Side-chain swaps in a nanobody against a cupin domain

The target is a cupin type-2 domain-containing protein from Burkholderiaceae: MLIQWDDLPQGSAPRPGMSRKTVCGEQMSAMWVETSPATVFDGRLHHHPHEQMLLVIDGTVSVQIEDDVVHAEPGQLVYFRPMSRHAVVGVGPQGARYYELSAPARIDQLPGWVAGSALRY

The starting nanobody, numbered sequentially along its chain: QVQLQESGGGLVQAGGSLRLSCAASGRTFRIIAMGWFRQAPGKEREFVATILRYSGISYYTDSVKGRFTISRDNAKNTVYLQMNSLKPDDTAVYYCAALATFDYETGTFSQKFYWGQGTQVTVSS

This is the structural model for those sequences.
Amino acid sequence: MLIQWDDLPQGSAPRPGMSRKTVCGEQMSAMWVETSPATVFDGRLHHHPHEQMLLVIDGTVSVQIEDDVVHAEPGQLVYFRPMSRHAVVGVGPQGARYYELSAPARIDQLPGWVAGSALRY
Amino acid sequence: QVQLQESGGGLVQAGGSLRLSCAASGRTFRIIAMGWFRQAPGKEREFVATILRYSGISYYTDSVKGRFTISRDNAKNTVYLQMNSLKPDDTAVYYCAALATFDYETGTFSQKFYWGQGTQVTVSS
């Protein structure tokens, strides 16, 4: 089945300059993120039991994992162990487009299903 | 599609316990999560708890953490809500809900919520 991101609603808690849309499969989920350079990141590290990967399509994404900051470029993949403390802390001057893949599925990213978030701070 | 049937509601004294059950039937293989919502008189329906079908990861609203436990029996397509230390504020109609991914009957992508008819829980002081 081909997924058309334009047919999907925005996820919960929209942020100015950011679009986030989530598809949940049976065991994993994908979130498509588009940001402008104007998107503000609070830098608050969070953790969750979900294993996660971030794949950059366009632009650059700066990610903090524990005490380390990495700058991911198009085609690069960032891996997050379950319960690792992490956050996206910035994007490049042209913004970014990237996927976040999670297992198990992040149903808390779907609008209207779960009040609140799976994220722990 | 998917049909949900709740049971286990009733009247209980404050501090008491109840166990709700919800059995799913129909095209249940598409269900990825089941959970409970509740609606008190004059209030909006609110999230209580949910559990993922495959991983068993569960989520709770803050007011029920430590008192309520959601569990599942995937072989029976059934979810349970064990409610302990009940308070008058827990009085509500409790609805079972199921999240299904993909509508394979129409060949279209959709993430659908299915709802039960609800079961009344009344907690007296």
């Amino acid at each position: 089945m081909l997924i058309q991101w334009d047919d999907l609603p925005q996820g919960s808690a929209p942020r100015p300059g950011m679009s986030r849309k989530t598809v949940c499969g049976e065991q994993m989920s994908a979130m498509w993120v588009e940001t402008s350079p104007a998107t503000v990141f609070d830098g608050r590290l969070h953790h969750h039991p979900h294993e996660q990967m971030l794949l950059v399509i366009d632009g650059t994404v700066s990610v903090q994992i524990e005490d380390d900051v990495v700058h991911a470029e198009p085609g690069q993949l960032v891996y997050f162990r379950p319960m690792s403390r992490h956050a996206v802390v910035g994007v490049g001057p042209q913004g970014a487009r990237y996927y976040e893949l999670s297992a198990p599925a992040r149903i808390d990213q779907l609008p209207g299903w779960v009040a609140g978030s799976a994220l722990r701070y | 599609q998917v049909q949900l049937q709740e049971s286990g509601g009733g009247l209980v004294q404050a501090g008491g316990s109840l166990r709700l059950s919800c059995a799913a039937s129909g095209r249940t293989f598409r269900i990825i999560a089941m959970g409970w919502f509740r609606q008190a008189p004059g209030k909006e329906r609110e999230f209580v708890a949910t559990i993922l079908r495959y991983s068993g990861i569960s989520y709770y609203t803050d007011s029920v953490k430590g008192r309520f436990t959601i569990s599942r029996d995937n072989a029976k397509n059934t979810v349970y809500l064990q409610m302990n230390s009940l308070k008058p504020d827990d009085t509500a109609v409790y609805y079972c809900a199921a999240l299904a991914t993909f509508d394979y009957e129409t060949g279209t992508f959709s993430q659908k919520f299915y709802w039960g008819q609800g079961t009344q829980v009344t907690v007296s002081s």

All structures and binding outcomes here are computed predictions, not measurements.

Q: The nanobody's Leu52 (CDR2) rests on target Ile107, and its Leu99 (CDR3) on target Ile107, Leu110 and Trp113. What does L52R+L99R do?

A: Predicted binding is reduced, so the starting design stays. No reliable complex emerges. Two long, charged side chains probably suit this hydrophobic patch poorly, though either could be responsible.

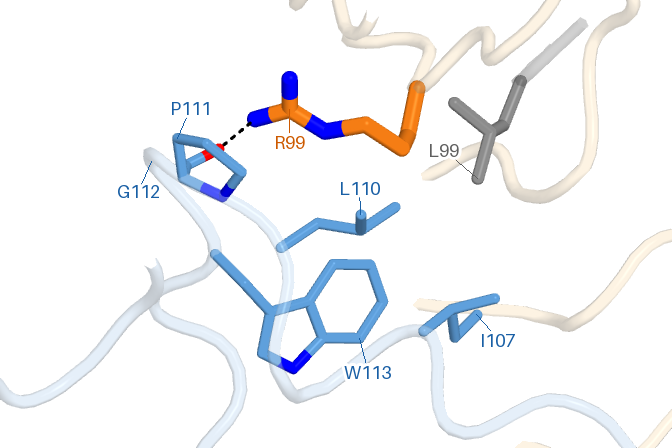
L99R near target Ile107, Leu110 and Trp113, with the old side chain gray, the new one orange and target residues blue. Dashes in these pictures mark polar contacts in a single prediction; the text goes by what most predictions agree on, which may be fewer bonds.

Q: In CDR1, Ile32 lies against target Glu26. What follows from I32R?

A: The swap is predicted to be harmful and is dropped. Arginine might seem a natural partner for glutamate, but the binder's placement becomes uncertain, perhaps because the longer side chain lacks room.

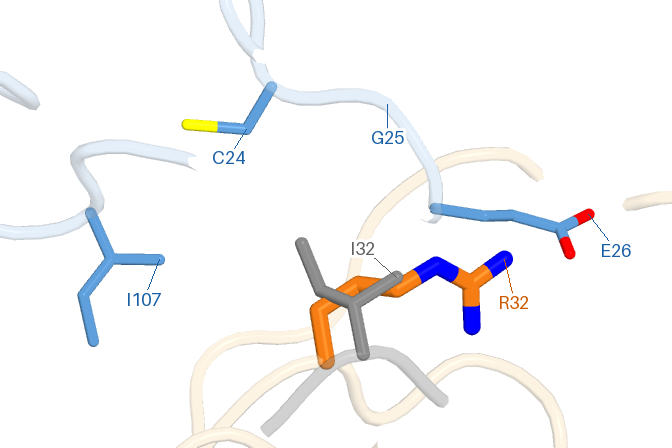
I32R with target Cys24, Gly25, Glu26 and Ile107.

Q: Tyr54 (CDR2) hydrogen-bonds to target Glu26 and touches Gln27, while Phe109 (CDR3) covers target Met1, Ile3 and Val23. How does Y54K+F109Y fare?

A: Predicted binding is improved, making this the best design so far. Lys54 brings a positive charge against target Glu26. Tyr109 lies on target Ile3, Leu8 and Val23 and hydrogen-bonds to the Cys24 backbone, which the binder's Gln111 releases. Either swap could supply the gain.

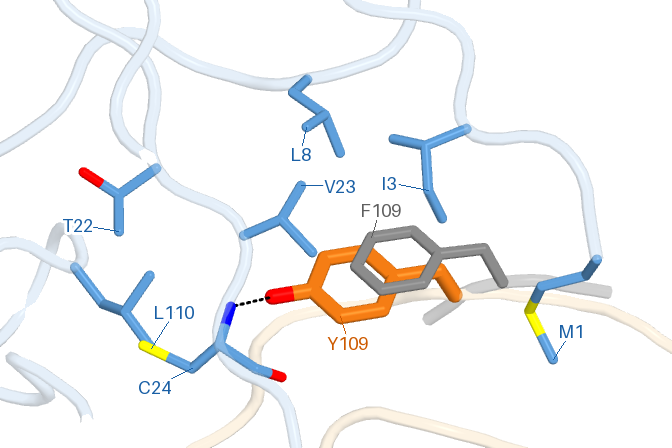
F109Y with target Ile3, Leu8, Val23 and Cys24.

Q: Arg53 (CDR2) has no lasting target contact, and Tyr109 has those just described. What about R53L+Y109V?

A: Predicted binding is unchanged, and the pair is not kept. Leu53 is also uninvolved, and Val109 reaches only target Leu8. The binder may compensate, as its Gln111 regains the bond to target Cys24 and its Phe102 meets target Val23.

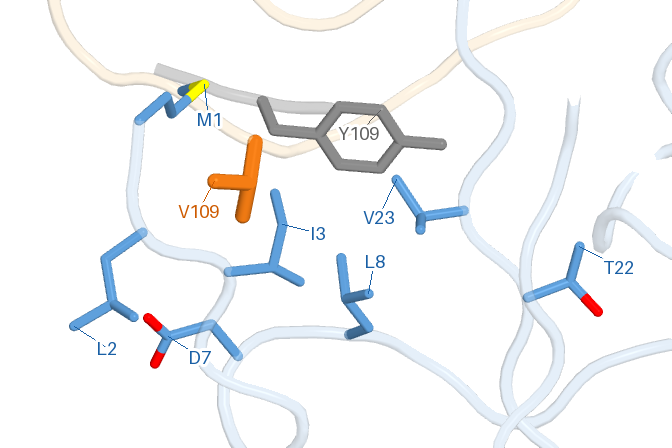
Y109V with target Ile3, Leu8 and Val23.

Q: Lys54 touches target Glu26, and Phe113 (CDR3) sits on target Gly112 and Trp113. What comes of K54G+F113T?

A: This step is predicted to be harmless, but is not adopted. Gly54 loses the contact, while Thr113 still meets target Trp113. Neither the lysine nor the ring appears essential.

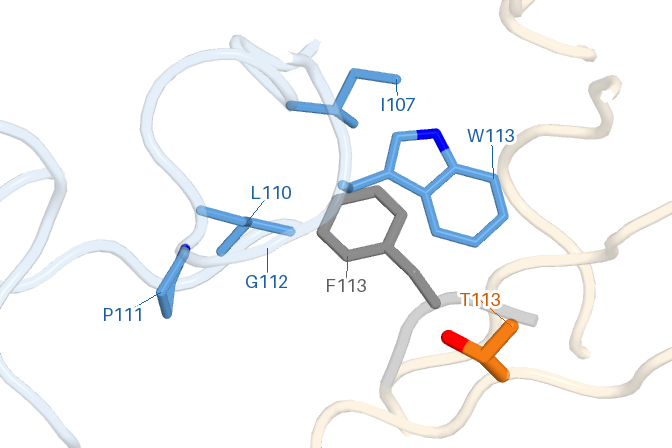
F113T with target Gly112 and Trp113.

Q: Gln111 (CDR3) hydrogen-bonds to the backbone of target Thr22 and leans on Leu110. What is the effect of Q111T?

A: Predicted binding is unchanged, so glutamine stays. The shorter threonine keeps the contact with target Leu110 but loses the bond, which presumably contributes little.

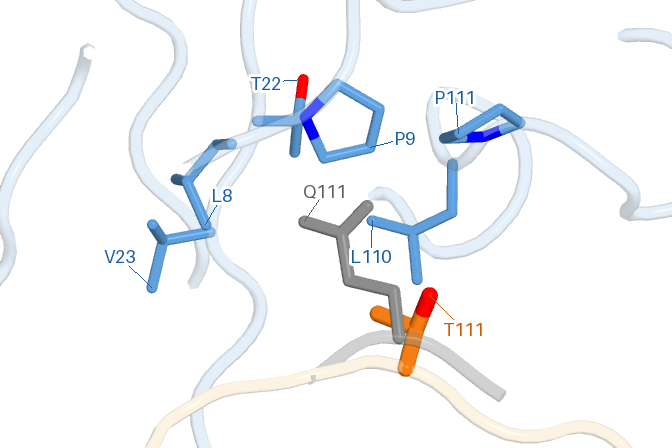
Q111T with target Thr22 and Leu110.

Q: Leu99 now touches target Ile107 and Leu110, and Phe113 target Gly112 and Trp113. How does L99I+F113L compare?

A: The pair is predicted to be harmless and is set aside. Both new side chains meet target Trp113, and Ile99 also touches target Leu110. Keeping hydrophobic groups on this hydrophobic surface probably makes the exchange an even one.

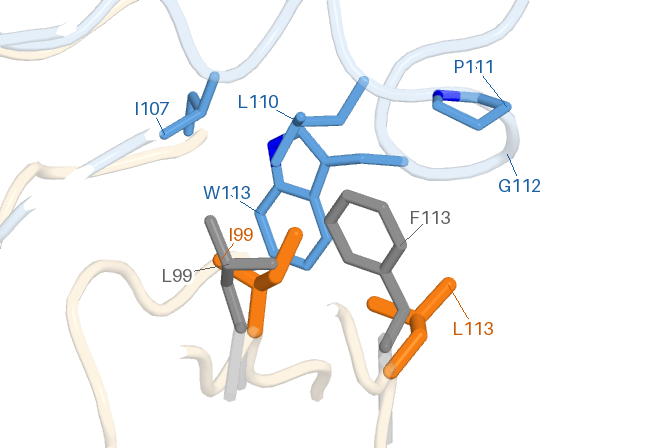
L99I+F113L with target Ile107, Leu110 and Trp113.

Q: Arg53 makes no consistent contact, and Thr101 (CDR3) only grazes target Cys24. What happens with R53S+T101D?

A: Predicted binding is sharply reduced, and the pair is discarded. No dependable complex is modelled, and the sparse old contacts do not explain why. Removing a positive charge and adding a negative one may be unfavorable in a binder that faces target Glu26.

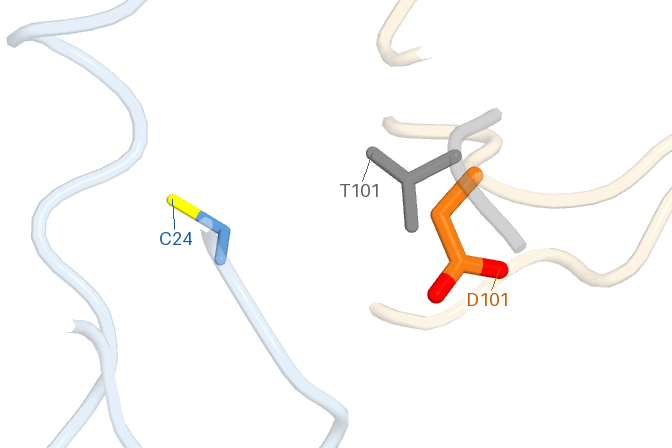
T101D with target Cys24.

Q: Thr108 (CDR3) just brushes target Met1. What does T108S do?

A: Predicted binding is unchanged, and threonine is retained. Serine makes the same faint contact, so the lost methyl group probably does little at this edge of the interface.

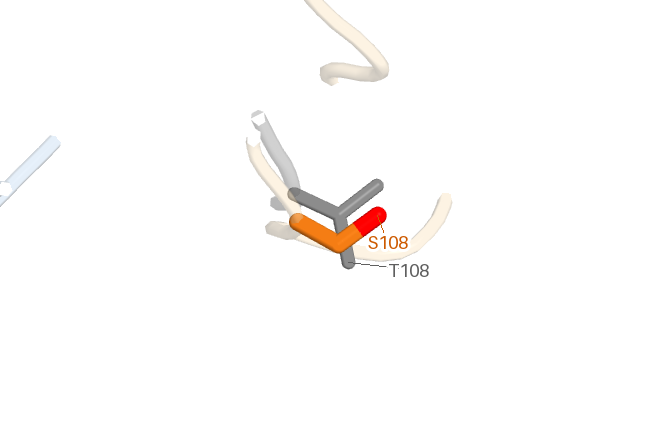
T108S, with no target residue near enough to be drawn.

Q: Thr50 (CDR2) rests against target Ile107. How does T50Q fare?

A: It is predicted to be harmless, though not carried forward. Glutamine keeps that contact and also touches and hydrogen-bonds to target Trp113. The bond may only repay the cost of confining a flexible polar side chain.

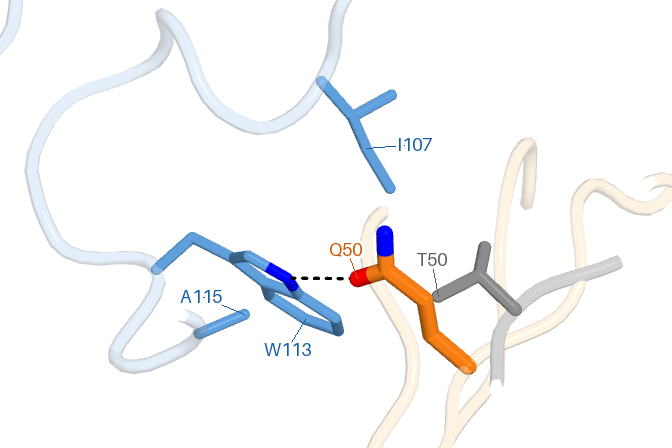
T50Q with target Ile107 and Trp113.

Q: Leu52 now lies on target Pro104. What follows from L52N?

A: Predicted binding is unchanged, and leucine remains. Asparagine only skims target Glu26 and Ala105, suggesting that hydrophobic packing from position 52 is dispensable.

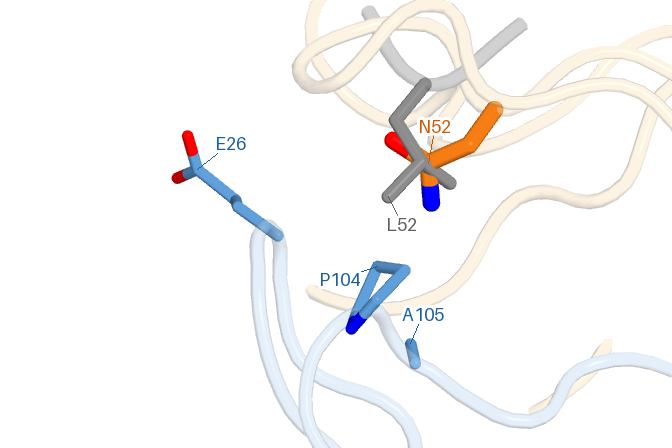
L52N with target Glu26, Pro104 and Ala105.

Q: In CDR2, Ile57 touches target Pro104 and Tyr59 grazes target His50. What about I57T+Y59N?

A: This step is predicted to be harmless and is not kept. Threonine, branched like isoleucine, still meets target Pro104. Asn59 makes no regular contact, but in this model the tyrosine has little to lose.

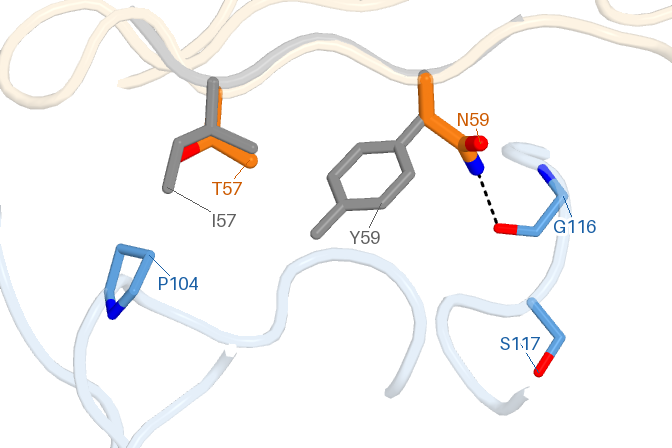
I57T+Y59N with target Pro104, Gly116 and Ser117, the old binder overlaid on the new pose.

Q: Phe102 (CDR3) covers target Met1 and Gly25. What is the effect of F102S?

A: Predicted binding is reduced, so phenylalanine stays. The variant has no reliable placement on the target, probably because small, polar serine cannot replace the ring's nonpolar surface.

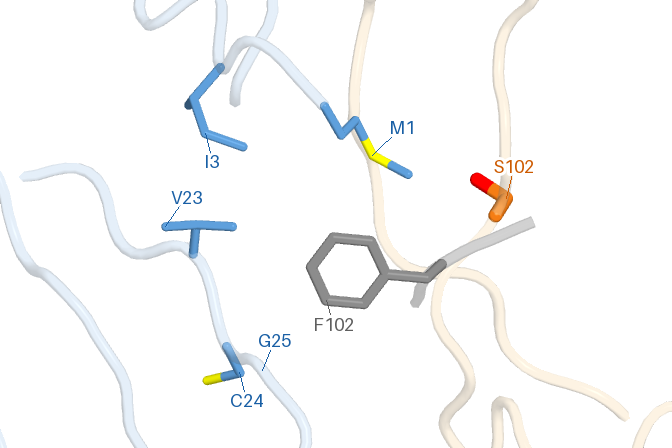
F102S with target Met1, Val23 and Gly25.

Q: Phe113 lies against target Gly112 and Trp113. What comes of F113K?

A: The swap is predicted to be helpful and joins the best design so far. Lysine keeps both contacts and hydrogen-bonds to the backbone of target Gly112, while the binder's Tyr59 gains contacts with target Asp108 and Val114. Lysine probably succeeds by combining a packing hydrocarbon stem with a far-reaching donor, a combination that threonine and leucine lack.

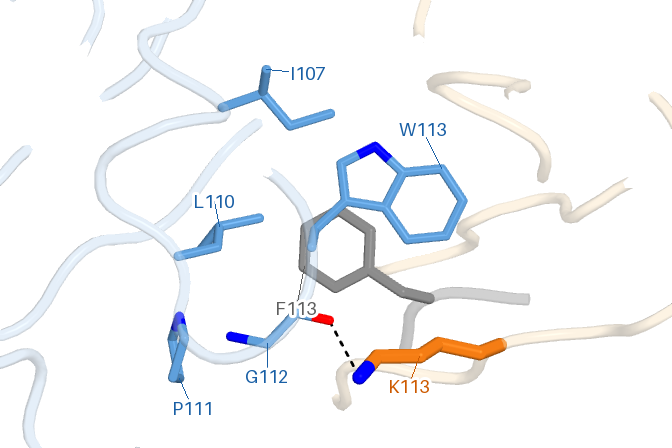
F113K with target Pro111, Gly112 and Trp113.

Q: Phe102 now touches target Met1, Cys24 and Gly25. What does F102Y do?

A: Predicted binding is reduced, and the swap is dropped. Tyrosine touches only target Met1. The binder also loses Lys54's salt bridge to target Glu26 and Thr101's bond to the target Cys24 backbone. The added hydroxyl may not fit, displacing the ring and its neighbors.

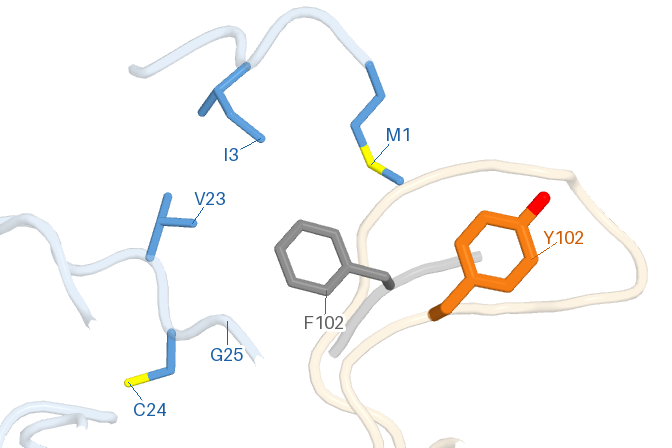
F102Y with target Met1, Cys24 and Gly25.

Q: Thr50 now touches and hydrogen-bonds to target Trp113, while Gly107 (CDR3) brushes target Met1. How does T50L+G107N fare?

A: The pair is predicted to be harmful and is rejected. Leu50 meets target Ile107 and Trp113 but cannot make the bond, as threonine and glutamine can. Asn107 still only brushes target Met1, yet replacing glycine could strain the loop, so the cause remains open.

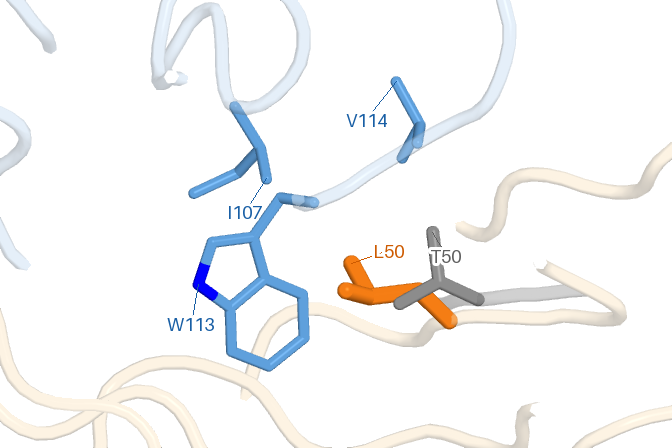
T50L with target Ile107, Trp113 and Val114.

Q: Tyr59 now hydrogen-bonds to target His50 and lies on Ile107, Asp108, Val114 and Ala118. Tyr109 covers target Ile3, Leu8 and Val23 and bonds to the Cys24 backbone. What happens with Y59V+Y109I?

A: Predicted binding is greatly reduced, so both tyrosines stay. No trustworthy complex forms. Each tyrosine is replaced without penalty in an earlier step, so the damage may come from losing both rings and hydroxyls together, or from Tyr59's now larger role.

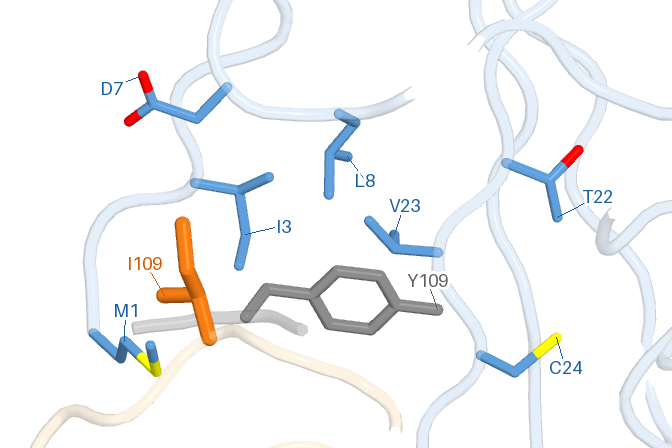
Y109I with target Ile3, Leu8, Val23 and Cys24.

Q: Ile57 touches target Pro104, and Gln111 touches target Leu110. What follows from I57F+Q111I?

A: Predicted binding is improved, and both swaps are kept. Phe57 spans target Pro49, His50 and Pro104, while Ile111 meets target Pro9. The binder's Lys113 also gains a bond to the target Pro111 backbone. Nonpolar packing on prolines is a plausible reason, though the two contributions cannot be separated.

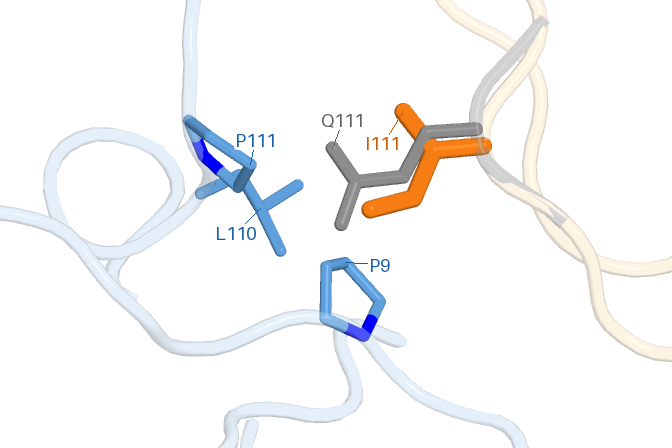
Q111I with target Pro9, Leu110 and Pro111.

The best design overall carries Y54K+I57F+F109Y+Q111I+F113K. Its predicted binding is greatly improved over the start, and its interface is modelled with confidence.

Its sequence is: QVQLQESGGGLVQAGGSLRLSCAASGRTFRIIAMGWFRQAPGKEREFVATILRKSGFSYYTDSVKGRFTISRDNAKNTVYLQMNSLKPDDTAVYYCAALATFDYETGTYSIKKYWGQGTQVTVSS

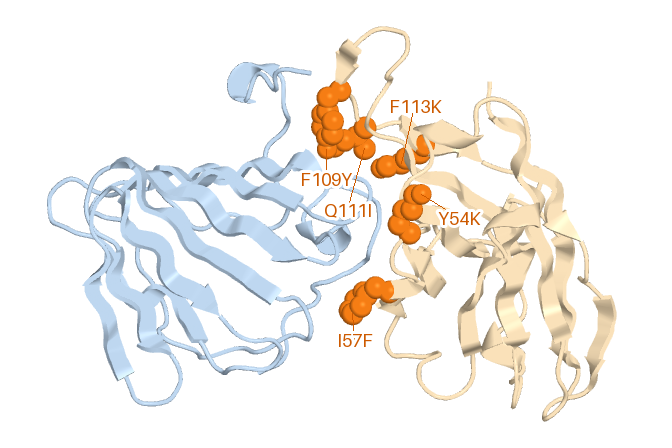
The final complex, with the target pale blue, the binder pale orange and side chains that differ from the start as orange spheres.

The predictions favor a binder that surrounds target Ile107, Trp113 and Val114 with mostly hydrophobic side chains: framework Phe37 and Phe47, plus Ala97, leucine or isoleucine at 99, and the ring of Tyr59. Polar groups suit this patch where they find partners, as with threonine or glutamine at 50 bonding to target Trp113, and Lys113 reaching the target's Pro111 and Gly112 backbone.

On the surface formed by target Met1, Ile3, Leu8 and Val23 to Gly25, the predictions favor phenylalanine at binder position 102, with Tyr109 and Thr101 bonding to the target Cys24 backbone. Binder Phe57 and Ile111 cover target prolines, and Lys54 complements target Glu26, although none of these three is tested alone. Binder positions 52 and 108 tolerate small polar residues.

The predictions disfavor arginine at 32, serine or tyrosine at 102, and replacing both Tyr59 and Tyr109 with aliphatic residues. L52R+L99R, R53S+T101D and T50L+G107N are also best avoided, with the blame within each pair unresolved.